# Editing a minibinder against a PemK/MazF family toxin

The starting design is a 75-residue, three-helix minibinder modelled with its second helix lying across the target, a PemK/MazF family toxin from a type II toxin-antitoxin system of Actinomycetes.

Starting design: MSEVMREAERLVREVERILREAEREGRLRDPVVKKIFQLVGFMQDALANRNEDELRELISMQREFLAEYRRKRRQ

Target: MTASEAAPAPWEIWHARFNFDDRGYKFRPVLVLACSQDGLLAAMITSASNKLSLPLDTPLEDWRAAGLTKASLVRVGRIALLPPTYLDTAGRIGRLSPHDAHRVSQTLAALPR

Predicted structure:
């Protein structure tokens, strides 16, 4: 057993494994936005080549430095409160650059209530 | 369902097996395994959107990473 695993922190990218149906797991990189005892607030990350475009998609400029293998975007319109156990087996992928974190923060601030 | 979508589905299932094996062996932090893990999520998204052009690219990338992973395991 490893001596310790670092807890997820804001602006980190983690691989998440979801089991929402009986067909198996769904896998998605997620951006951790906040951590609390209630869970992890996370935004979904997808490929920038995705044909579906949503209003609050924020393309990442420094995606390679963040540990991603393809040009990607943060889907700010798809935020979820996740159990921390969804991240235990996926491991940390990386962390947003300060520049991209600022851009995502601006998109978050534009959300209507 | 197209041949590229069927191939992507088969590859996703193969990757799931490999990731479980890597997890049991404590290899999830291996750089090539991290790439494989990321791509499977993108492949599932492309399948849901029926984005065949992206699937062709992802299959090619994933096969390259799997080949690297398998070569390292033979040693």

On the binder's helix 2, Phe37, Val40 and Gln44 gather around target Phe27, while Gln38, Phe42 and Asp45 reach target Thr69, Pro29 and Arg28, respectively. Helix 1 adds a salt bridge to target Arg17, and helix 3 meets target Ser47 and Lys70. Nothing here is measured: the structures are predictions, and each edit's effect is inferred from a computed assessment of the interface. Each candidate is made from and compared with the baseline, the best design so far.

## E23S+R29K+N49S+N51M

Binder Glu23 pairs with target Arg17, Arg29 grazes target Glu5, and Asn49 and Asn51 hydrogen-bond to target Asn50 and the Ser49 backbone. What happens when all four change?

The set is predicted to be harmless but no better, so the baseline stays. The binder sits differently, and of the new residues only Ser49 brushes the target, at Lys70. The new placement may compensate for the lost polar bonds.

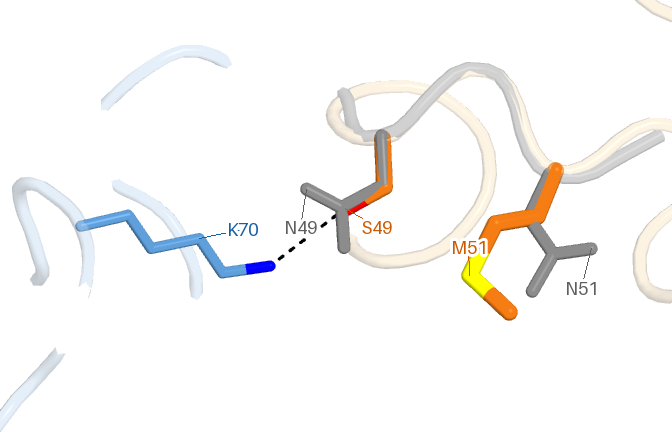
N51M+N49S near target Lys70, with the old binder laid onto the new pose, old side chains gray, new ones orange and target residues blue. Only one of the repeated predictions is pictured each time, with dashes for its possible hydrogen bonds; a bond that most other predictions lack is treated as absent in the text.

## E16Q+K34R+F42M+E54F

Binder Phe42 nestles among target Pro29, Thr46, Ser47 and Lys70. Binder Glu16 touches target Phe27, Lys34 skims target Arg92, and Glu54 hydrogen-bonds to target Ser47. How does replacing them fare?

This candidate comes out far behind in the prediction, with no reliable placement. Phenylalanine cannot supply Glu54's hydrogen bond, which is one possible cause among several.

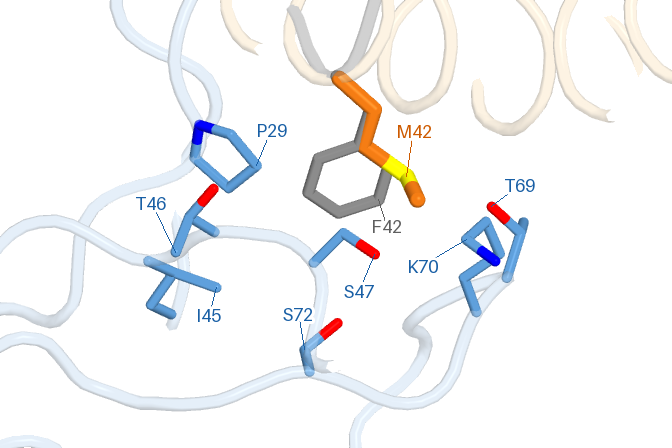
F42M, overlaid on the earlier pose, among target Pro29, Thr46, Ser47 and Lys70.

## F37I

The ring of binder Phe37 rests against target His15, Phe27 and Ala90. What does a smaller, branched isoleucine do here?

The calculation is indifferent, and the edit is not kept. The binder adopts another pose, in which Ile37 has no lasting target contact, so the tie says little about how isoleucine fits the original site.

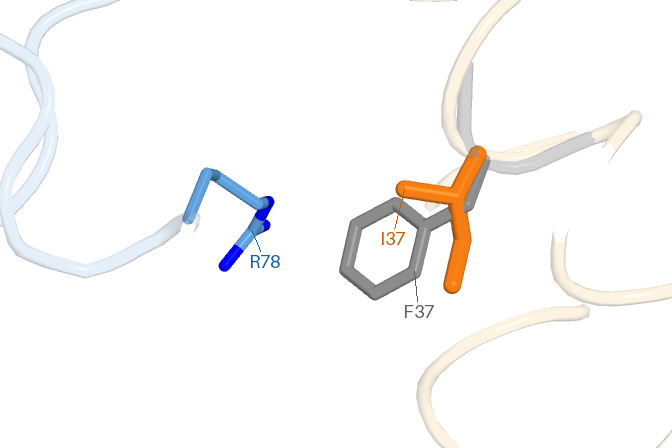
F37I with target Arg78, the old binder laid onto the new pose.

## E16D+L58R

Binder Glu16 lies against target Phe27, and Leu58, on helix 3, against target Lys70. What follows from shortening the first and making the second positive?

The pair is strongly disfavored by the calculation, which cannot place the binder with confidence. Arginine may be repelled by target Lys70 where leucine offered a nonpolar surface, though E16D could contribute.

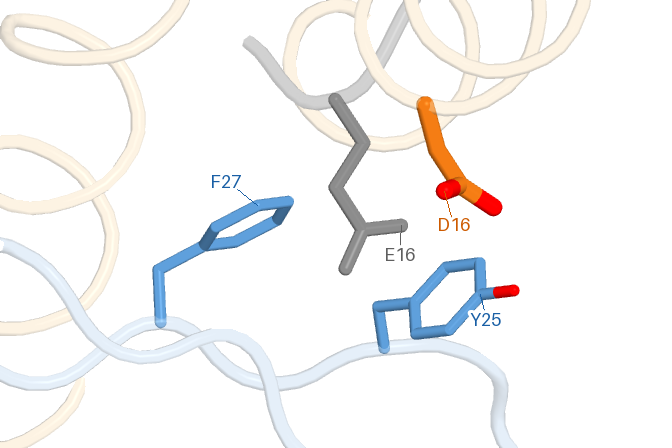
E16D beside target Tyr25 and Phe27.

## L28P+F37A+V40N+E54D

Binder Leu28, in a loop, grazes target Thr89, while Phe37 and Val40 flank target Phe27 and Glu54 bonds to target Ser47. Where do these edits leave the design?

They are predicted to be very harmful, and no dependable pose emerges. Less nonpolar cover for target Phe27 and a shorter reach toward target Ser47 are plausible costs.

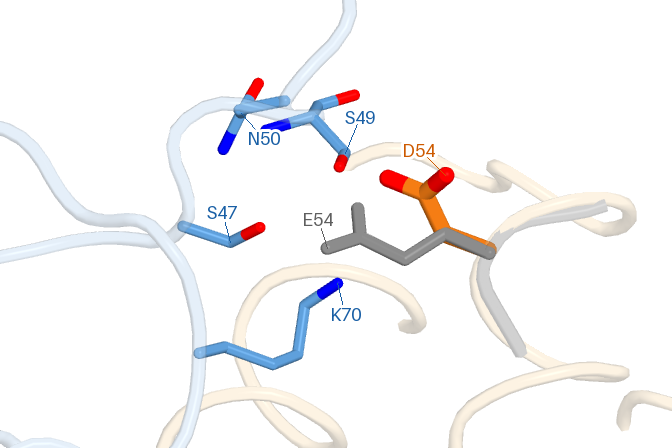
E54D, overlaid on the earlier pose, near target Ser47, Ser49 and Lys70.

## K34W+F37N+D45H+E57M

Binder Asp45 and Glu57 form salt bridges with target Arg28 and Lys70, Phe37 meets target His15 and Phe27, and Lys34 skims target Arg92. How does the prediction respond to changing them?

It puts the candidate far behind and leaves its position uncertain. Removing acids that face positive target residues may hurt, as may a polar asparagine at position 37.

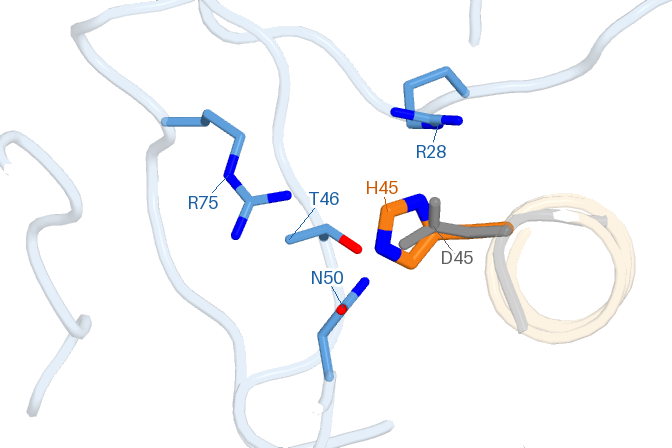
D45H, overlaid on the earlier pose, near target Arg28, Thr46 and Arg75.

## D45E+E54K

Binder Asp45 bonds to target Arg28 and Thr46, and Glu54 to target Ser47. What if one acid grows longer and the other reverses its charge?

The calculation heavily disfavors the combination and finds no convincing placement. Lysine at position 54 would bring positive charge near target Lys70, a likely liability, although neither edit is tested alone.

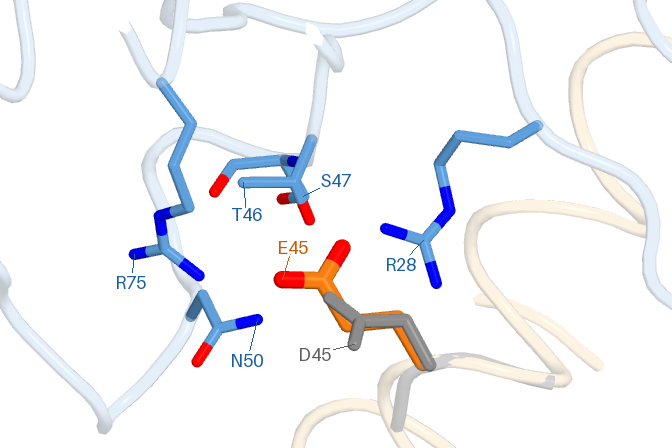
D45E, overlaid on the earlier pose, with target Arg28, Thr46 and Ser47.

## R29Q+Q44F+N51R+E54H

Binder Gln44 hydrogen-bonds to the target backbone at Tyr25 and Phe27, and Asn51 does so at Ser49. Binder Glu54 bonds to target Ser47, and Arg29 brushes target Glu5. What comes of exchanging all four?

A large loss is predicted, with no trustworthy pose. Phenylalanine's side chain cannot replace glutamine's backbone bonds, and the edits at 51 and 54 may disturb further polar contacts.

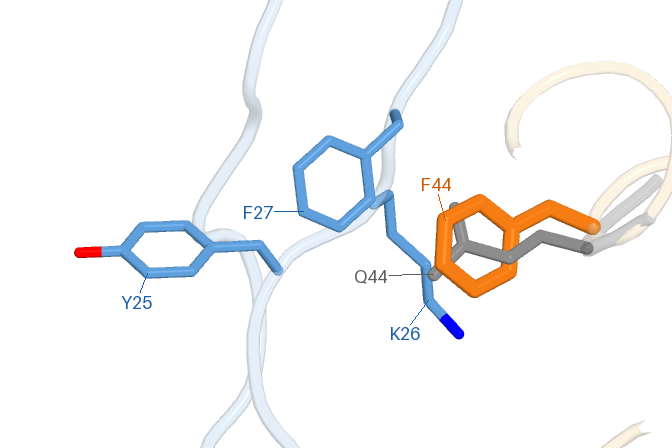
Q44F, overlaid on the earlier pose, beside target Tyr25, Lys26 and Phe27.

## V40R+Q44M+D45T+N51E

Binder Val40 and Gln44 touch target Phe27, Asp45 pairs with target Arg28, and Asn51 meets target Ser49 and Lys51. How does this combination compare?

It falls far behind in the prediction, and its contacts cannot be read reliably. Perhaps a charged arginine suits the spot beside target Phe27 poorly, while methionine gives up Gln44's hydrogen bonds.

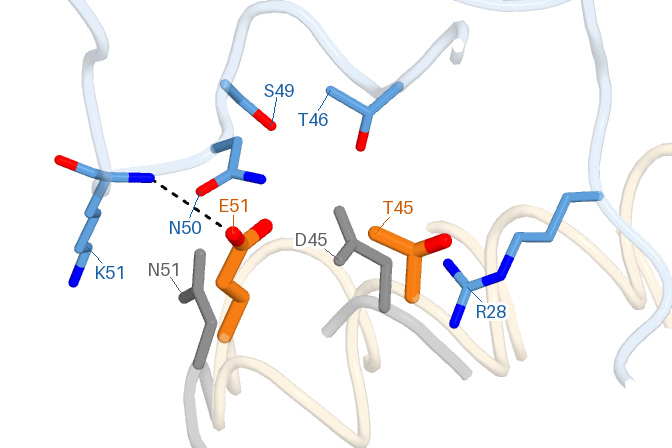
D45T+N51E with target Arg28, Thr46, Ser49 and Lys51.

## E16K

Glu16, on the binder's helix 1, leans on target Phe27. Does reversing its charge matter?

The edit is predicted to be harmless, with no gain to carry forward. The pose shifts, Lys16 finds no steady partner, and the salt bridge from binder Glu23 to target Arg17 disappears, as does Gln44's bond to target Tyr25. An acid at position 16 therefore seems dispensable.

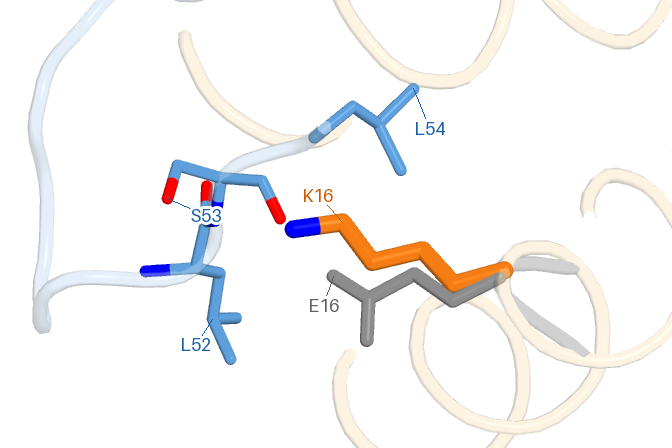
E16K with target Leu52, Ser53 and Leu54, the old binder laid onto the new pose.

## K34L+L39Y+V40L+F42Y

Along helix 2, Lys34 and Leu39 lightly touch target Arg92 and Thr69, Val40 meets target Phe27, and Phe42 sits by target Pro29 and Thr46. What do these mostly bulkier replacements bring?

They are strongly disfavored by the calculation, which settles on no clear pose. Crowding is a reasonable guess, since both tyrosines would need extra room near the target.

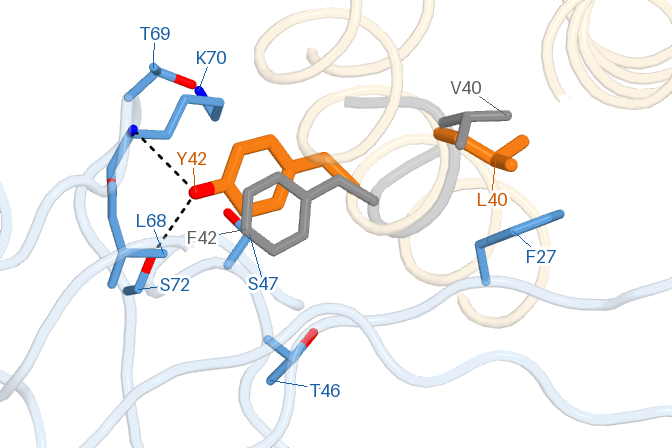
F42Y+V40L with target Phe27, Thr46, Ser47 and Lys70.

## F42Q

Binder Phe42 contacts target Pro29, Thr46, Ser47 and Lys70. What happens when glutamine takes its place and nothing else changes?

This single edit is predicted to be very harmful, leaving the binder without a credible placement. A flexible, polar amide probably cannot reproduce the ring's close fit.

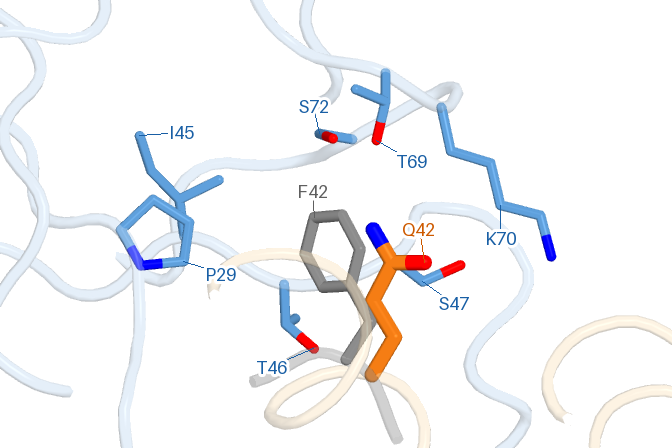
F42Q among target Pro29, Thr46, Ser47 and Lys70.

## F37A+F42D

Binder Phe37 covers target His15, Phe27 and Ala90, and Phe42 occupies the site by target Pro29 and Ser47. What is the effect of removing both rings?

The candidate comes out about level in the prediction, so the baseline stands. Ala37 touches target Phe27, and Asp42 hydrogen-bonds to the backbone of target Ser47. Helix 1 gains contacts with target Tyr25 and Phe27, while helix 2 loses some others. The new interactions may offset the missing rings, so position 42 need not always be aromatic.

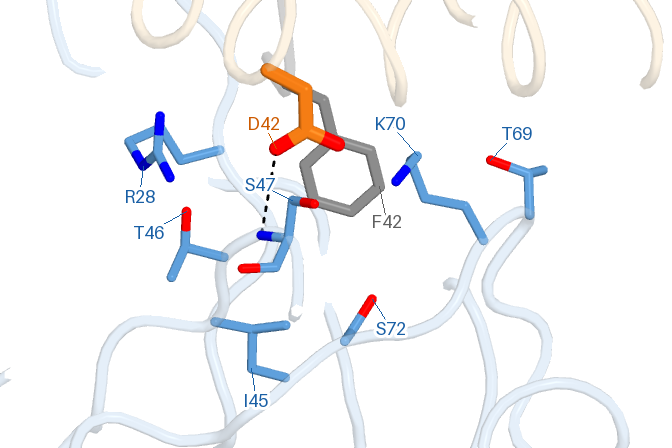
F42D with target Arg28, Thr46, Ser47 and Lys70.

## F37A+Q38A+F42L+Q44R

Binder Gln38 hydrogen-bonds to the target backbone at Gly67 and Thr69, and Gln44 at Tyr25 and Phe27. Binder Phe37 and Phe42 lie against target His15 and Pro29, among others. How does the design take these substitutions?

It lands far behind in the prediction, with its pose unresolved. Since F37A is tolerated in the previous candidate, suspicion falls on the lost glutamine bonds and on leucine at 42.

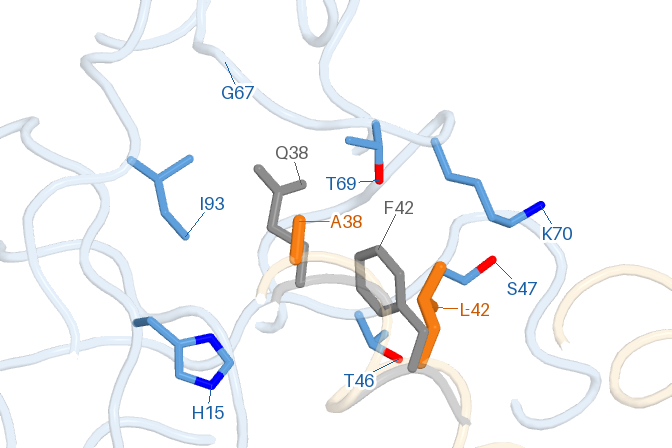
Q38A+F42L, overlaid on the earlier pose, with target Thr46, Gly67, Thr69 and Ile93.

## F37L+E54R

Binder Phe37 rests on target His15 and Phe27, and Glu54 engages target Ser47 and Ser49. What do leucine and arginine make of these sites?

The calculation disfavors them sharply and offers no firm pose. Position 37 can tolerate smaller nonpolar residues, so positive charge at 54, near target Lys70, is the likelier cause.

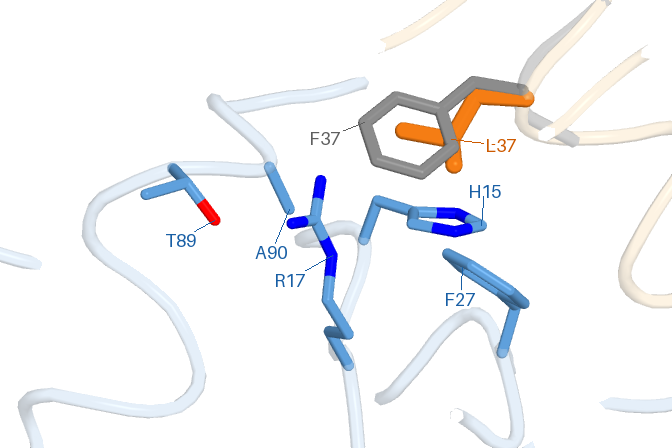
F37L, overlaid on the earlier pose, near target His15, Phe27 and Ala90.

## V40F

Binder Val40 makes a nonpolar contact with target Phe27. How does a much larger phenylalanine fare there?

The edit is predicted to be helpful, and this candidate becomes the baseline. Phe40 reaches target Tyr25, which also gains packing from binder Leu19 and Arg20 and a hydrogen bond from Glu23. Enclosing that tyrosine between helices 1 and 2 apparently outweighs the loss of Gln44's bond to the backbone of target Phe27.

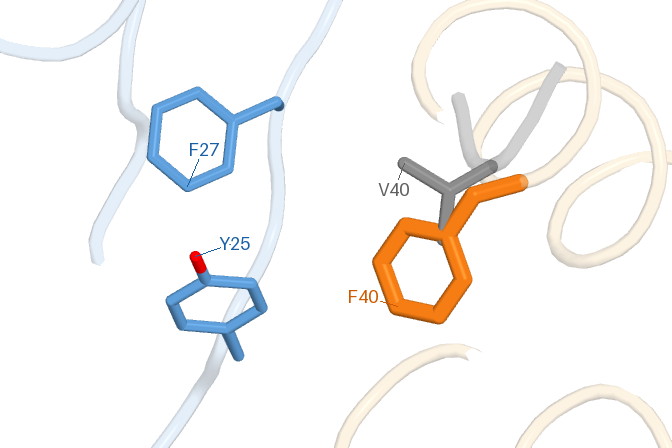
V40F beside target Tyr25 and Phe27.

## R20A+L39F+G41S+D53S

Binder Arg20 now lies along target Tyr25. Binder Leu39 and Gly41 just reach target Thr69 and Phe27, while Asp53 has no regular target partner. What results from editing them together?

The set is predicted to be very harmful, and the pose becomes unreliable. Alanine would cover less of target Tyr25, and even serine may be too large where glycine lets the helix approach closely.

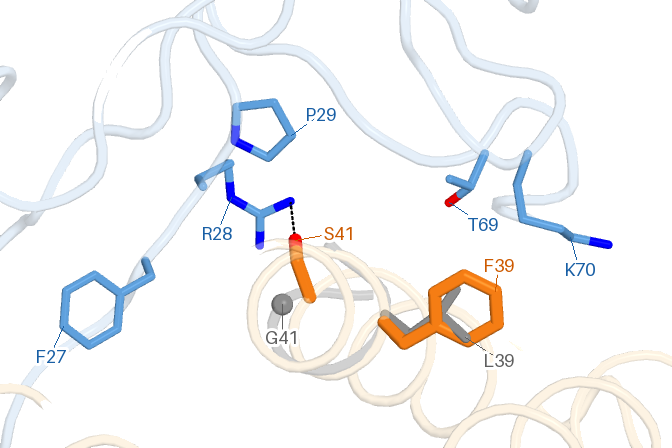
G41S+L39F with target Phe27, Arg28, Pro29 and Thr69.

## N49D+N51D

In the baseline, binder Asn49 grazes target Asn50, and Asn51, in the following loop, leans on target Lys51. What if both amides become acids?

The pair comes out ahead in the prediction and joins V40F in the baseline. Asp49 settles against target Leu52, and Asp51 adds a hydrogen bond to the backbone of target Lys51. Elsewhere, binder Glu54 bonds to target Ser49 and Phe65 meets target Thr69. Negative charge may suit this lysine-bearing target loop, but neither edit can be credited alone.

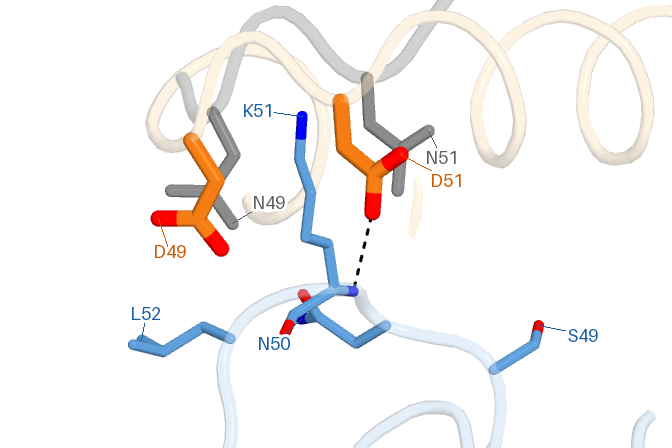
N51D+N49D along target Ser49, Asn50, Lys51 and Leu52.

## F37I+L39V+D45Q+D51N

Binder Phe37 now touches target His15, Tyr25, Phe27 and Ala90, and Leu39 skims target Thr69. Binder Asp45 bonds to target Arg28 and Thr46, and Asp51 to target Lys51. What follows from trimming the nonpolar pair and neutralizing the acids?

The candidate is favored by the calculation and becomes the baseline. Ile37 stays against target His15 and Phe27, Val39 and Gln45 make only glancing contacts, and the restored Asn51 bonds to the backbone of target Ser49. Binder Arg29 gains a hydrogen bond to the backbone of target Asp88, and the Lys34 backbone gains one to target His15, while Asp49 leaves target Leu52. A smaller residue at 37 may let that end of helix 2 settle closer, offsetting the lost salt bridge, although F37I alone brings no gain in the starting design.

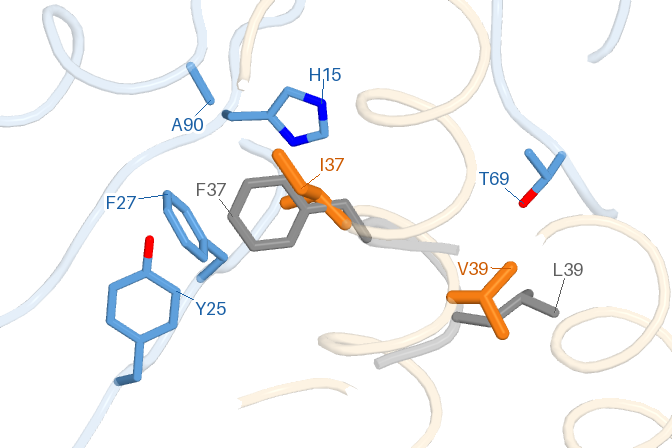
F37I+L39V with target His15, Tyr25, Phe27, Thr69 and Ala90.

## F37I+L39V+V40F+D45Q+N49D

These are the net edits in the best design overall, which comes out far ahead of the start in the prediction and has a confidently modelled interface.

Final design: MSEVMREAERLVREVERILREAEREGRLRDPVVKKIIQVFGFMQQALADRNEDELRELISMQREFLAEYRRKRRQ

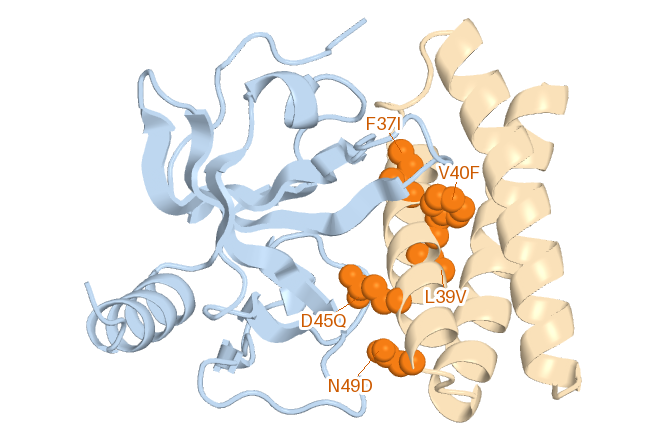
The whole final complex, with the target pale blue, the binder pale orange and side chains that differ from the start as orange spheres.

The predictions favor a binder whose helix 2 covers the target's aromatic Tyr25 and Phe27. Phenylalanine at binder position 40 is the only edit that helps in isolation, and Leu19, Arg20 and Glu23 join it around target Tyr25. Position 37 suits a nonpolar residue, with no need for a ring.

At position 42, the predictions support phenylalanine against target Pro29, Thr46, Ser47 and Lys70. Glutamine there is strongly disfavored, though aspartate is tolerated alongside F37A. The favored designs also keep Gln38 and Gln44 for hydrogen bonds to the target backbone, and an acidic Glu54 and nonpolar Leu58 near target Lys70. Position 51 accepts asparagine or aspartate as a backbone partner, and the salt bridge from position 45 appears optional.

The predictions argue against positive charge at binder positions 54 and 58, polar or charged residues at 40, and added bulk at 39 and 41. Every candidate that replaces Glu54 falls far behind. Because these warnings all come from combined edits, they are less certain than the single-edit results for V40F and F42Q.